# Side-chain substitutions in a minibinder against a Xanthomonas JAB domain

An arginine stands out from one helix of the target, a JAB domain-containing protein from Xanthomonas, carrying a positive charge beside a patch of proline, alanines and leucines. A helical minibinder of 64 residues is modelled against this site. All structures here are computed, and each verdict rests on prediction, with no affinity measured.

Target sequence: MGGLPIHSPDQAGSYLVARCAHLSHEVFGVVFLDNKHHILATEHLFSGTIDGCDVHPRVVAKRALDLNAVAVILFHNHPSGNPEPSEADRKVTQHLQEALGLLDIRVLDHLVIGGRQHTSLAARGWV

Starting binder: MTPAERENVRRVIRLIARLVEENPDAPEEVVEWIVRVLLQALEKNPRLSEDTAREIFEFFLKNP

Backbone model:
Amino acid sequence: MGGLPIHSPDQAGSYLVARCAHLSHEVFGVVFLDNKHHILATEHLFSGTIDGCDVHPRVVAKRALDLNAVAVILFHNHPSGNPEPSEADRKVTQHLQEALGLLDIRVLDHLVIGGRQHTSLAARGWV
Amino acid sequence: MTPAERENVRRVIRLIARLVEENPDAPEEVVEWIVRVLLQALEKNPRLSEDTAREIFEFFLKNP
């Protein structure tokens, strides 16, 4: 499992669609990146309904620090196939940006995966 | 390390000790992780401010 470089939202989207588009339940995951934006790891850290209360900043921060990540891409899937971000998705993103920012770890994007489609919160100006 | 950086490191380490003492009921696992994070951050940046160190401690204690 290699460190693949990610340089654009479309690269991240294609990579994540391949990994999670047909999951039958919601997962929230993180792509951990080094300083050259090579993938250090891609992990599904939380599962179940994402209403903003079950994503724990310390769990994400601990993995980022253990992996020596300097940047992350957040992602989750909507089993419905609808890639439209919710308000909860925006709030979780802001909360994680605050947590990781204290540790000098940058959140580059949050991708919502729906079927073979994705929506980039960064492209919407929300990251 | 410069004398100013050495003095700052001393101040931040004292602050960390006080923050641990001020939170005796906090989960030990969480406090130990936060302290490790702060010491590593201080090693990487000897100019880490007391305000930033306190903010890190309080954030992760409140948001475990």
């Amino acid at each position: 499992m290699g460190g693949l470089p990610i340089h654009s939202p479309d690269q991240a989207g294609s990579y994540l669609v391949a990994r999670c588009a047909h999951l039958s339940h919601e997962v929230f995951g993180v792509v951990f990146l080094d300083n050259k934006h090579h993938i250090l790891a891609t992990e599904h850290l939380f599962s179940g309904t994402i209403d903003g209360c079950d994503v724990h900043p310390r769990v994400v921060a601990k993995r980022a620090l253990d992996l020596n990540a300097v940047a992350v891409i957040l992602f989750h899937n909507h089993p419905s196939g609808n890639p439209e971000p919710s308000e909860a998705d925006r709030k979780v993103t802001q909360h994680l940006q605050e947590a990781l920012g204290l540790l000098d770890i940058r959140v580059l994007d949050h991708l919502v995966i729906g079927g073979r489609q994705h929506t980039s919160l960064a492209a919407r100006g929300w990251v | 390390m410069t004398p100013a950086e050495r003095e700052n490191v001393r101040r931040v380490i004292r602050l960390i000790a006080r923050l641990v003492e001020e939170n005796p009921d906090a989960p030990e696992e969480v406090v130990e992780w936060i302290v490790r994070v702060l010491l590593q951050a201080l090693e990487k940046n000897p100019r880490l401010s007391e305000d930033t160190a306190r903010e890190i401690f309080e954030f992760f204690l409140k948001n475990p």

The binder's second helix faces that arginine, Arg58, and target Ala61, Lys62 and Leu65. Its third helix covers target Pro57 and the helical stretch from His95 to Leu103. Each mutant is made from, and compared with, the best design so far, called the incumbent.

## Ile56 to Val and Phe59 to Val

Both substitutions shrink side chains in the binder's third helix. Ile56 rests against target Leu102 and Leu103, while Phe59 spans target Pro57, His95, Glu98, Ala99 and Leu102. Predicted binding is greatly reduced, and the starting design stays. Val56 no longer reaches Leu103, and Val59 loses Pro57 and His95, suggesting that the pair covers too little nonpolar surface.

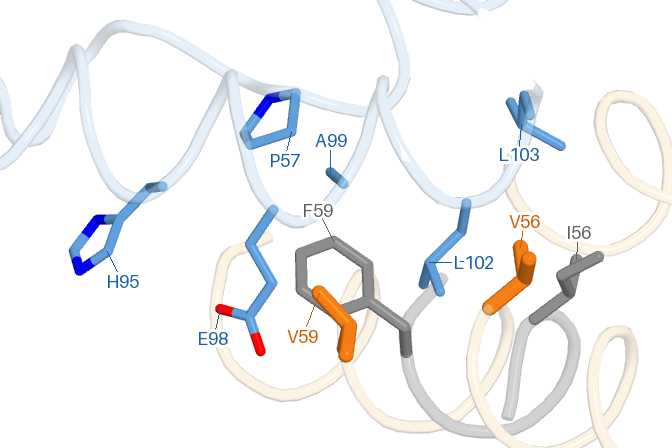
Ile56 to Val and Phe59 to Val near target Pro57, His95, Leu102 and Leu103, with old side chains gray, new ones orange and target residues blue. The close-ups each come from a single predicted structure, whose polar contacts are dashed; the description keeps to bonds found in a majority of the models.

## Val30 to Ala, Arg36 to Asn and Phe60 to Trp

In the binder's second helix, Val30 touches target Arg58 and Arg36 has no steady partner. Phe60, in the third, nestles among target Pro57, Arg58, Ala61, Ala99 and Leu103. This mutant comes out far behind in the prediction and cannot be placed reliably on the target. Tryptophan may fit poorly in the space around Phe60, although the other substitutions could contribute.

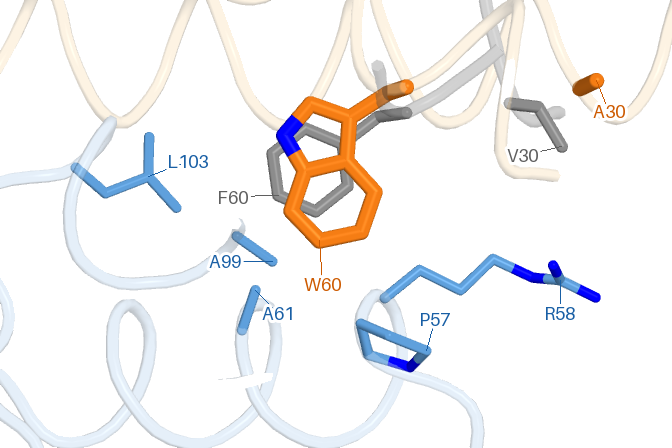
Phe60 to Trp and Val30 to Ala, with target Pro57, Arg58, Ala61, Ala99 and Leu103.

## Val37 to Thr and Glu55 to Gln

Binder Val37, in the second helix, lies against target Leu65, and Glu55, in the third, against target Leu102. Predicted binding is improved, making this mutant the incumbent. Thr37 and Gln55 resemble their predecessors in shape and keep the same partners, so the contacts do not explain the gain. Removing a negative charge near an acidic part of the target may help, but neither substitution is tested alone.

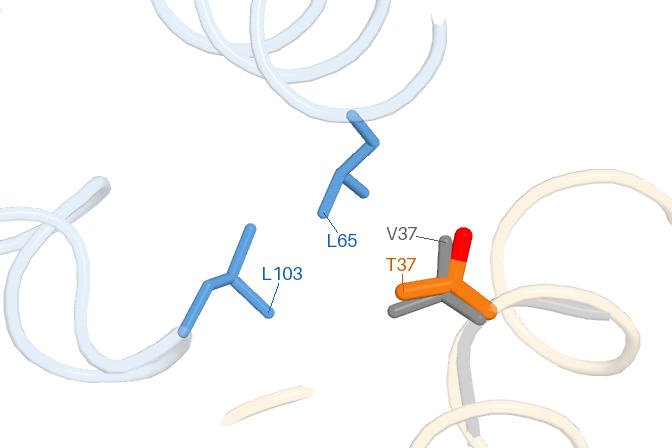
Val37 to Thr, with target Leu65 and Leu103.

## Val30 to Glu, Ile56 to Val and Asn63 to His

Binder Val30 meets target Arg58, Ile56 meets target Leu102 and Leu103, and Asn63, in the terminal loop, hydrogen-bonds to target His95. The predicted effect is strongly negative. Yet Glu30 forms a salt bridge with Arg58, Val56 keeps both leucines, and binder Gln40 and Lys44 gain hydrogen bonds to the target's Leu65 backbone and Asn68, respectively. His63 touches His95 without a hydrogen bond. That loss and the smaller valine may outweigh the new polar contacts.

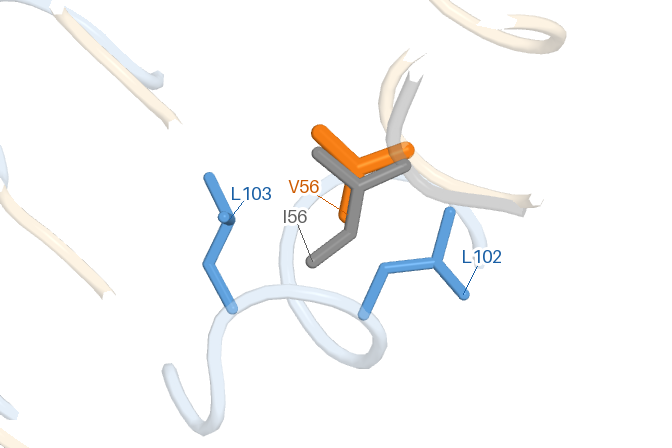
Ile56 to Val beside target Leu102 and Leu103.

## Gln55 to Ile and Phe60 to Met

Binder Gln55 adjoins target Leu102, and Phe60 occupies the hollow between target Pro57, Ala61, Ala99 and Leu103. The mutant is predicted to bind much worse, and its position on the target is uncertain. Methionine preserves nonpolar character, but its flexible chain may be a poor replacement for a flat, rigid ring. The share due to Ile55 is unknown.

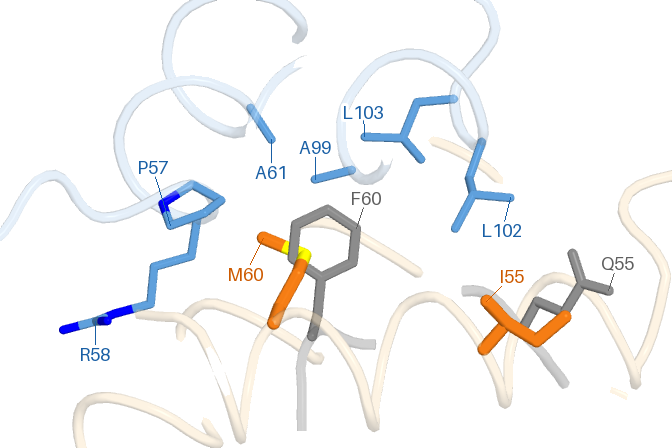
Phe60 to Met and Gln55 to Ile, with target Pro57, Ala61, Ala99, Leu102 and Leu103.

## Lys44 to Arg, Phe59 to Tyr and Phe60 to His

Lys44, late in the binder's second helix, grazes target Asn68, while the two phenylalanines cover the target surface from Pro57 to Leu102 and Leu103. Together the substitutions are expected to hurt badly, and no dependable binding arrangement emerges. Tyrosine and histidine are both aromatic, but they bring polar atoms that may be costly to bury here.

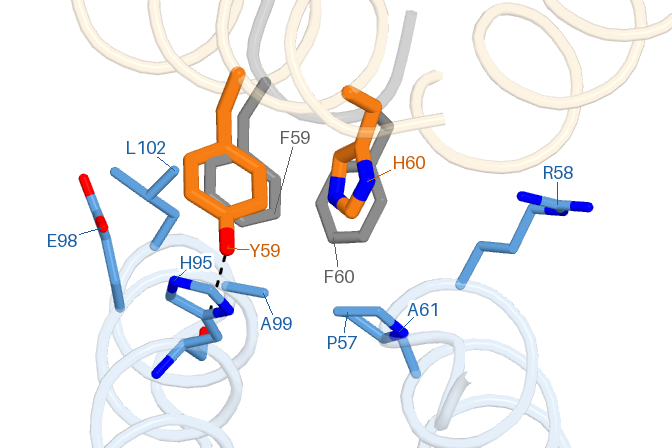
Phe59 to Tyr and Phe60 to His, with target Pro57, Arg58, His95, Ala99 and Leu102.

## Gln55 to Ser and Phe59 to Pro

Both binder residues contact target Leu102, and Phe59 extends to target Pro57 and His95. The mutant falls far behind in the prediction, with no trustworthy placement. Proline removes the aromatic surface and lacks the backbone amide hydrogen needed within a helix, so it may also distort the binder.

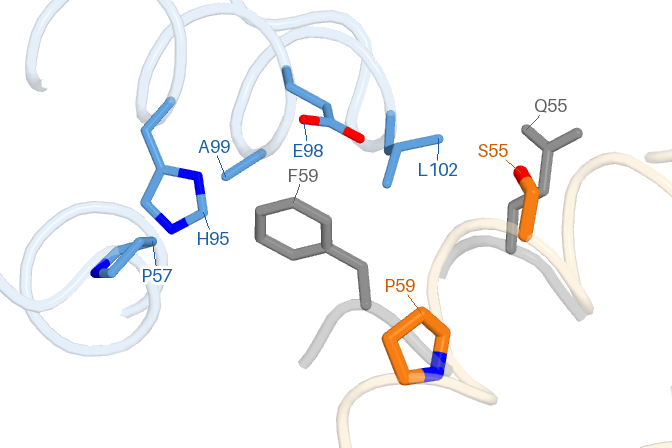
Phe59 to Pro and Gln55 to Ser, laid onto the incumbent's pose, with target Pro57, His95 and Leu102.

## Glu32 to Arg and Thr52 to Glu

Glu32, in the binder's second helix, makes no persistent target contact, and Thr52, in the third, only brushes target Leu102. Predicted binding is reduced. Neither new residue engages the target steadily. Such a small change in contacts leaves the result largely unexplained, though altered charge may matter.

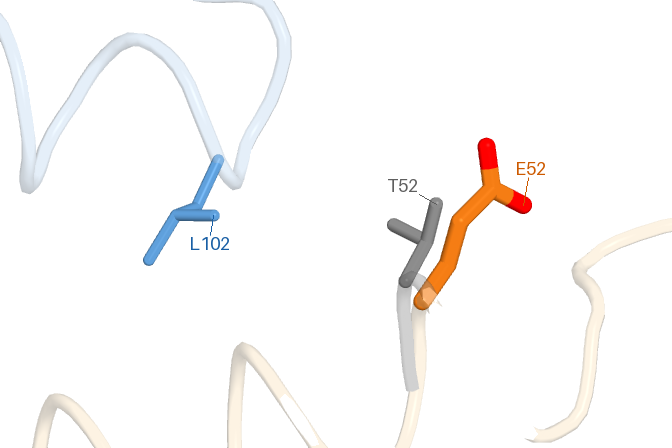
Thr52 to Glu near target Leu102.

## Gln55 to Ile and Ile56 to Phe

These binder neighbours share target Leu102, and Ile56 also reaches target Leu103. A large negative effect is predicted, and the model finds no convincing way to seat the binder. Extra hydrophobic bulk offers no apparent benefit, perhaps because phenylalanine fits the leucine pair less well than isoleucine does.

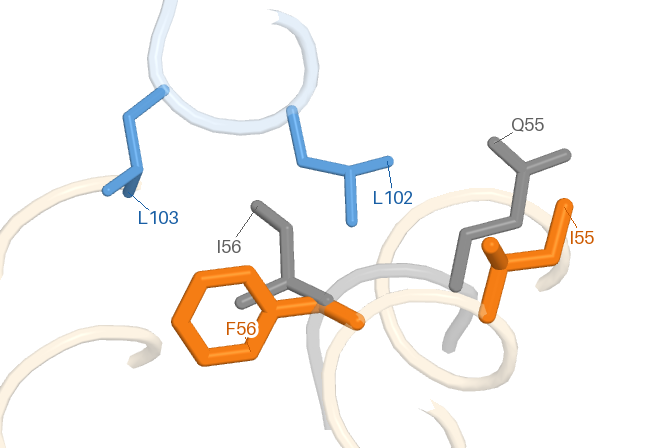
Ile56 to Phe and Gln55 to Ile beside target Leu102 and Leu103.

## Glu29 to Asp and Asn63 to Ala

Glu29, in the binder's second helix, began with a salt bridge to target Arg58 but only skims it in the incumbent. Binder Asn63 hydrogen-bonds to target His95. The mutant is predicted to bind worse. Asp29 has no lasting contact, while Ala63 touches target Pro57 and hydrogen-bonds through its backbone to Arg58, and binder Pro64 meets target His56. These additions may not repay the lost bond to His95.

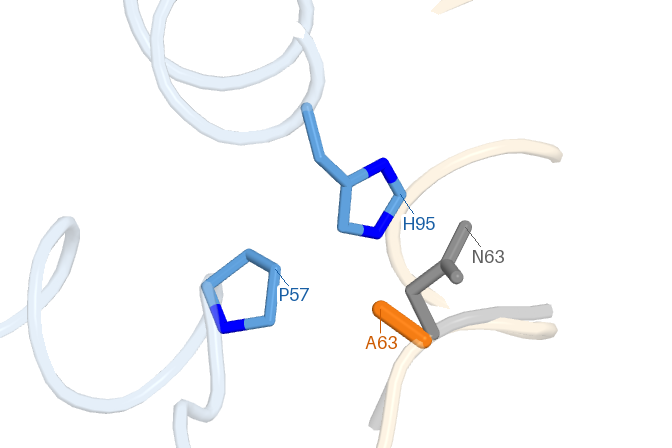
Asn63 to Ala, with target Pro57 and His95.

## Ala41 to Arg, Asn45 to Gly and Gln55 to Arg

Binder Ala41, in the second helix, and Asn45, in the following loop, have no regular target partners, while Gln55 lies against target Leu102. This mutant comes out ahead in the prediction and becomes the incumbent. Arg41 rests against target Leu103, hydrogen-bonds to its backbone and forms a salt bridge with target Asp104. Gly45 makes no steady contact, and Arg55 only grazes Leu102. Arginine's reach and charge suit an acidic residue at a helix end, making Arg41 a plausible contributor, although its effect is not isolated.

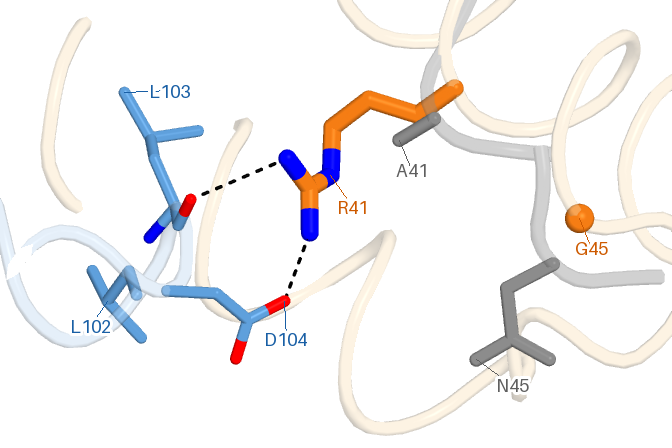
Ala41 to Arg and Asn45 to Gly, with target Leu102, Leu103 and Asp104.

## Arg41 to Trp and Phe59 to Gln

Binder Arg41 engages target Leu103 and Asp104, and Phe59 stretches from target Pro57 and His95 to Leu102. Predicted binding drops sharply. Trp41 touches the same residues without the salt bridge or hydrogen bond, and Gln59 retains only target Ala99 and Leu102. Binder Asn63 gains contact with Pro57 but loses its bond to His95. Both polar pairing and nonpolar coverage appear to suffer.

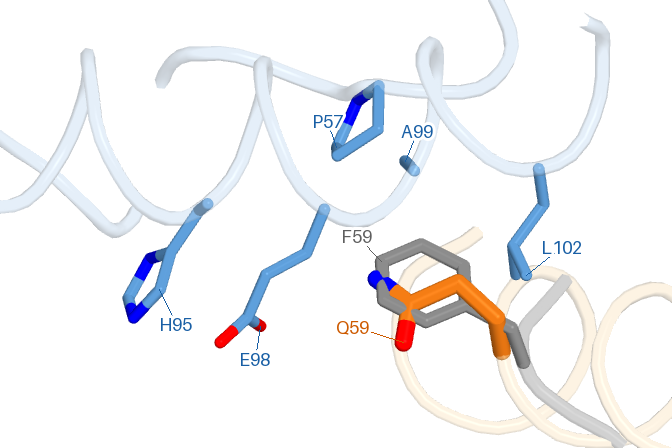
Phe59 to Gln, with target Pro57, His95, Glu98, Ala99 and Leu102.

## Val30 to Gln, Trp33 to Gln and Phe60 to Leu

All three binder residues touch target Arg58. Trp33, in the second helix, also covers target Ala61 and Lys62, while Phe60 fills its hollow. The predicted effect is negative. The binder shifts: neither glutamine holds a contact, Leu60 moves to target Lys62 and Leu65, and Arg41 loses its partners. Binder Arg6 now pairs with target Asp104, and binder Arg10 touches target Val70. The original nonpolar side chains probably help fix the binder's orientation.

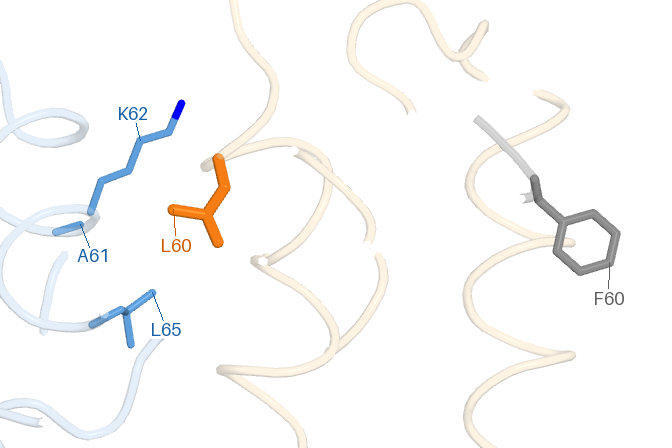
Phe60 to Leu, with the old binder laid onto the new pose, near target Ala61, Lys62 and Leu65.

## Arg41 to Tyr, Ile56 to Phe and Phe60 to Tyr

All three binder residues contact target Leu103, with Arg41 also bridging to target Asp104, Ile56 meeting target Leu102 and Phe60 reaching target Ala61. The mutant is expected to bind far worse. Tyr41 offers Asp104 only a hydrogen bond, Phe56 loses Leu102, and Tyr60 bonds to the backbone of target Ala99 but leaves Ala61 and Leu103. Binder Gln40 and Lys44 gain hydrogen bonds to target Asp66 and Leu65, respectively, while binder Val30 loses target Arg58. The new bonds seem insufficient to offset the disturbed fit.

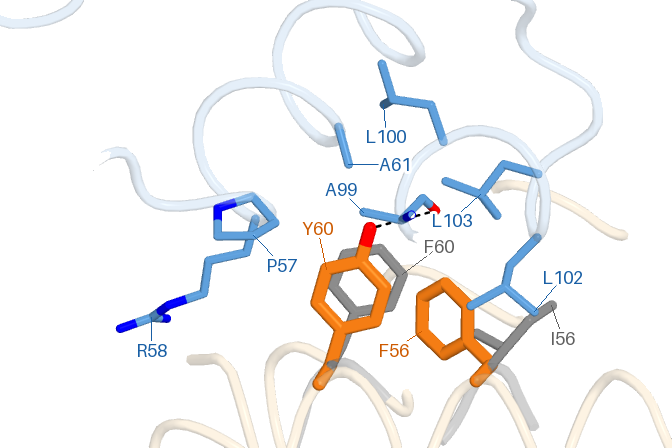
Phe60 to Tyr and Ile56 to Phe, with target Pro57, Ala61, Ala99, Leu102 and Leu103.

## Ile56 to Phe, Asn63 to His and Pro64 to Tyr

Binder Ile56 spans target Leu102 and Leu103, Asn63 bonds to target His95, and the backbone of terminal Pro64 bonds to target Arg58. Predicted binding is much reduced. His63 keeps the hydrogen bond, but Tyr64 only brushes target His56 and Arg58. Phe56 loses Leu102, binder Phe60 loses Leu103, and the hydrogen bond from binder Arg41 moves to the Leu102 backbone. The larger ring at 56 may be displacing its neighbours.

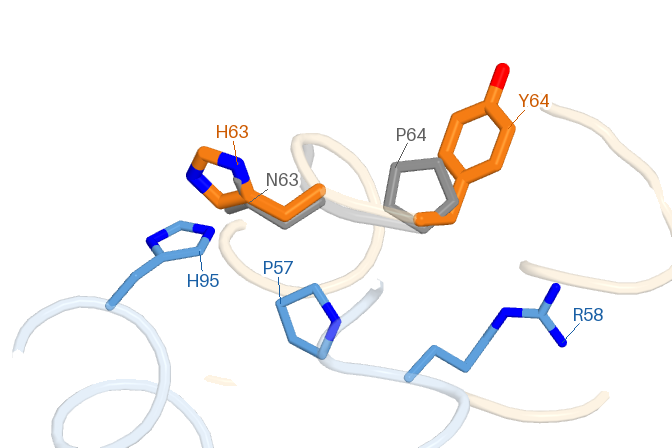
Asn63 to His and Pro64 to Tyr, with target Pro57, Arg58 and His95.

## Glu29 to Ser and Ile56 to Ala

Binder Glu29 lightly contacts target Arg58 and Lys62, whereas Ile56 sits against target Leu102 and Leu103. The prediction puts this mutant far behind. Ser29 still skims Arg58, but Ala56 hardly reaches Leu102 and leaves Leu103 altogether. Lost nonpolar contact is the likelier cause, though removing a charge near basic target residues could contribute.

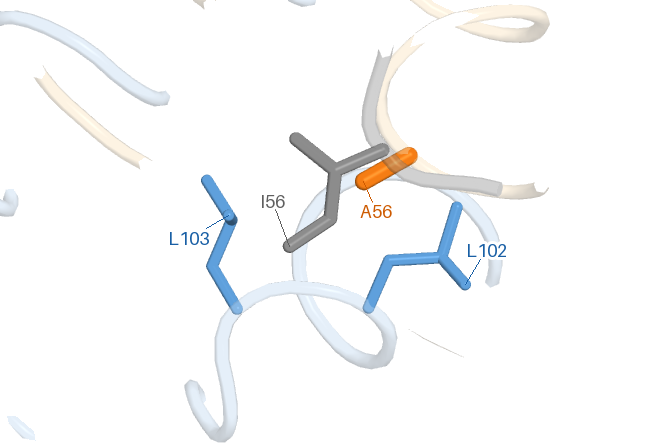
Ile56 to Ala beside target Leu102 and Leu103.

## Arg41 to Gln, Phe59 to Gln and Pro64 to Lys

Binder Arg41 pairs with target Asp104, Phe59 covers the target surface around Ala99, and Pro64 bonds through its backbone to target Arg58. The substitutions are expected to hurt severely. Gln41 merely touches target Leu103, Gln59 keeps only Ala99 and target Leu102, and Lys64 just grazes target His56. Weakening several parts of the interface at once probably explains the result.

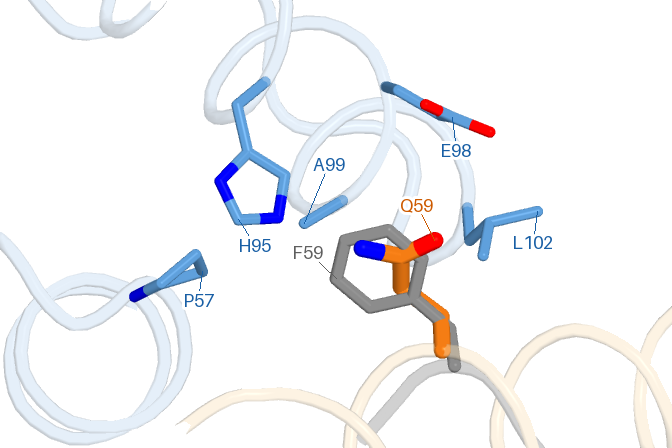
Phe59 to Gln, with target Pro57, His95, Glu98, Ala99 and Leu102.

## What the target asks of a binder

The best design carries Thr37, Arg41, Gly45 and Arg55. It comes out far ahead of the starting binder in the prediction, and its interface is modelled with confidence.

Final binder: MTPAERENVRRVIRLIARLVEENPDAPEEVVEWIVRTLLQRLEKGPRLSEDTARRIFEFFLKNP

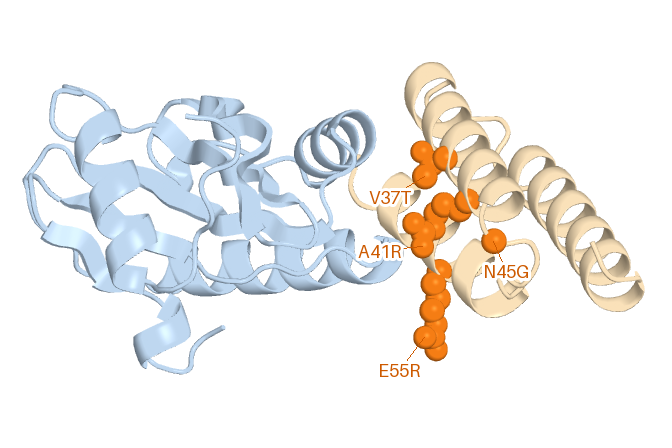
The final complex, with the target pale blue, the binder pale orange and side chains that differ from the start as orange spheres.

The predictions favor a closely fitted nonpolar centre: binder Ile56 against target Leu102 and Leu103, Phe59 across the surface from target Pro57 to Leu102, and Phe60 between target Pro57, Ala61, Ala99 and Leu103. Every mutant that alters one of these three falls behind, although always with other substitutions present. Binder Val30 and Trp33 add nonpolar cover along target Arg58, with the tryptophan extending to Ala61 and Lys62.

At the edges, the predictions favor a long, positive side chain at binder position 41 for target Asp104 and the Leu103 backbone, Asn63 as a hydrogen-bond partner for target His95, and Pro64 with its backbone bonded to target Arg58. Binder position 55 accepts glutamine or arginine, and position 37 accepts threonine. They disfavor shrinking, enlarging or adding polarity to the central side chains, placing proline within the third helix, and giving up nonpolar fit in exchange for extra peripheral hydrogen bonds.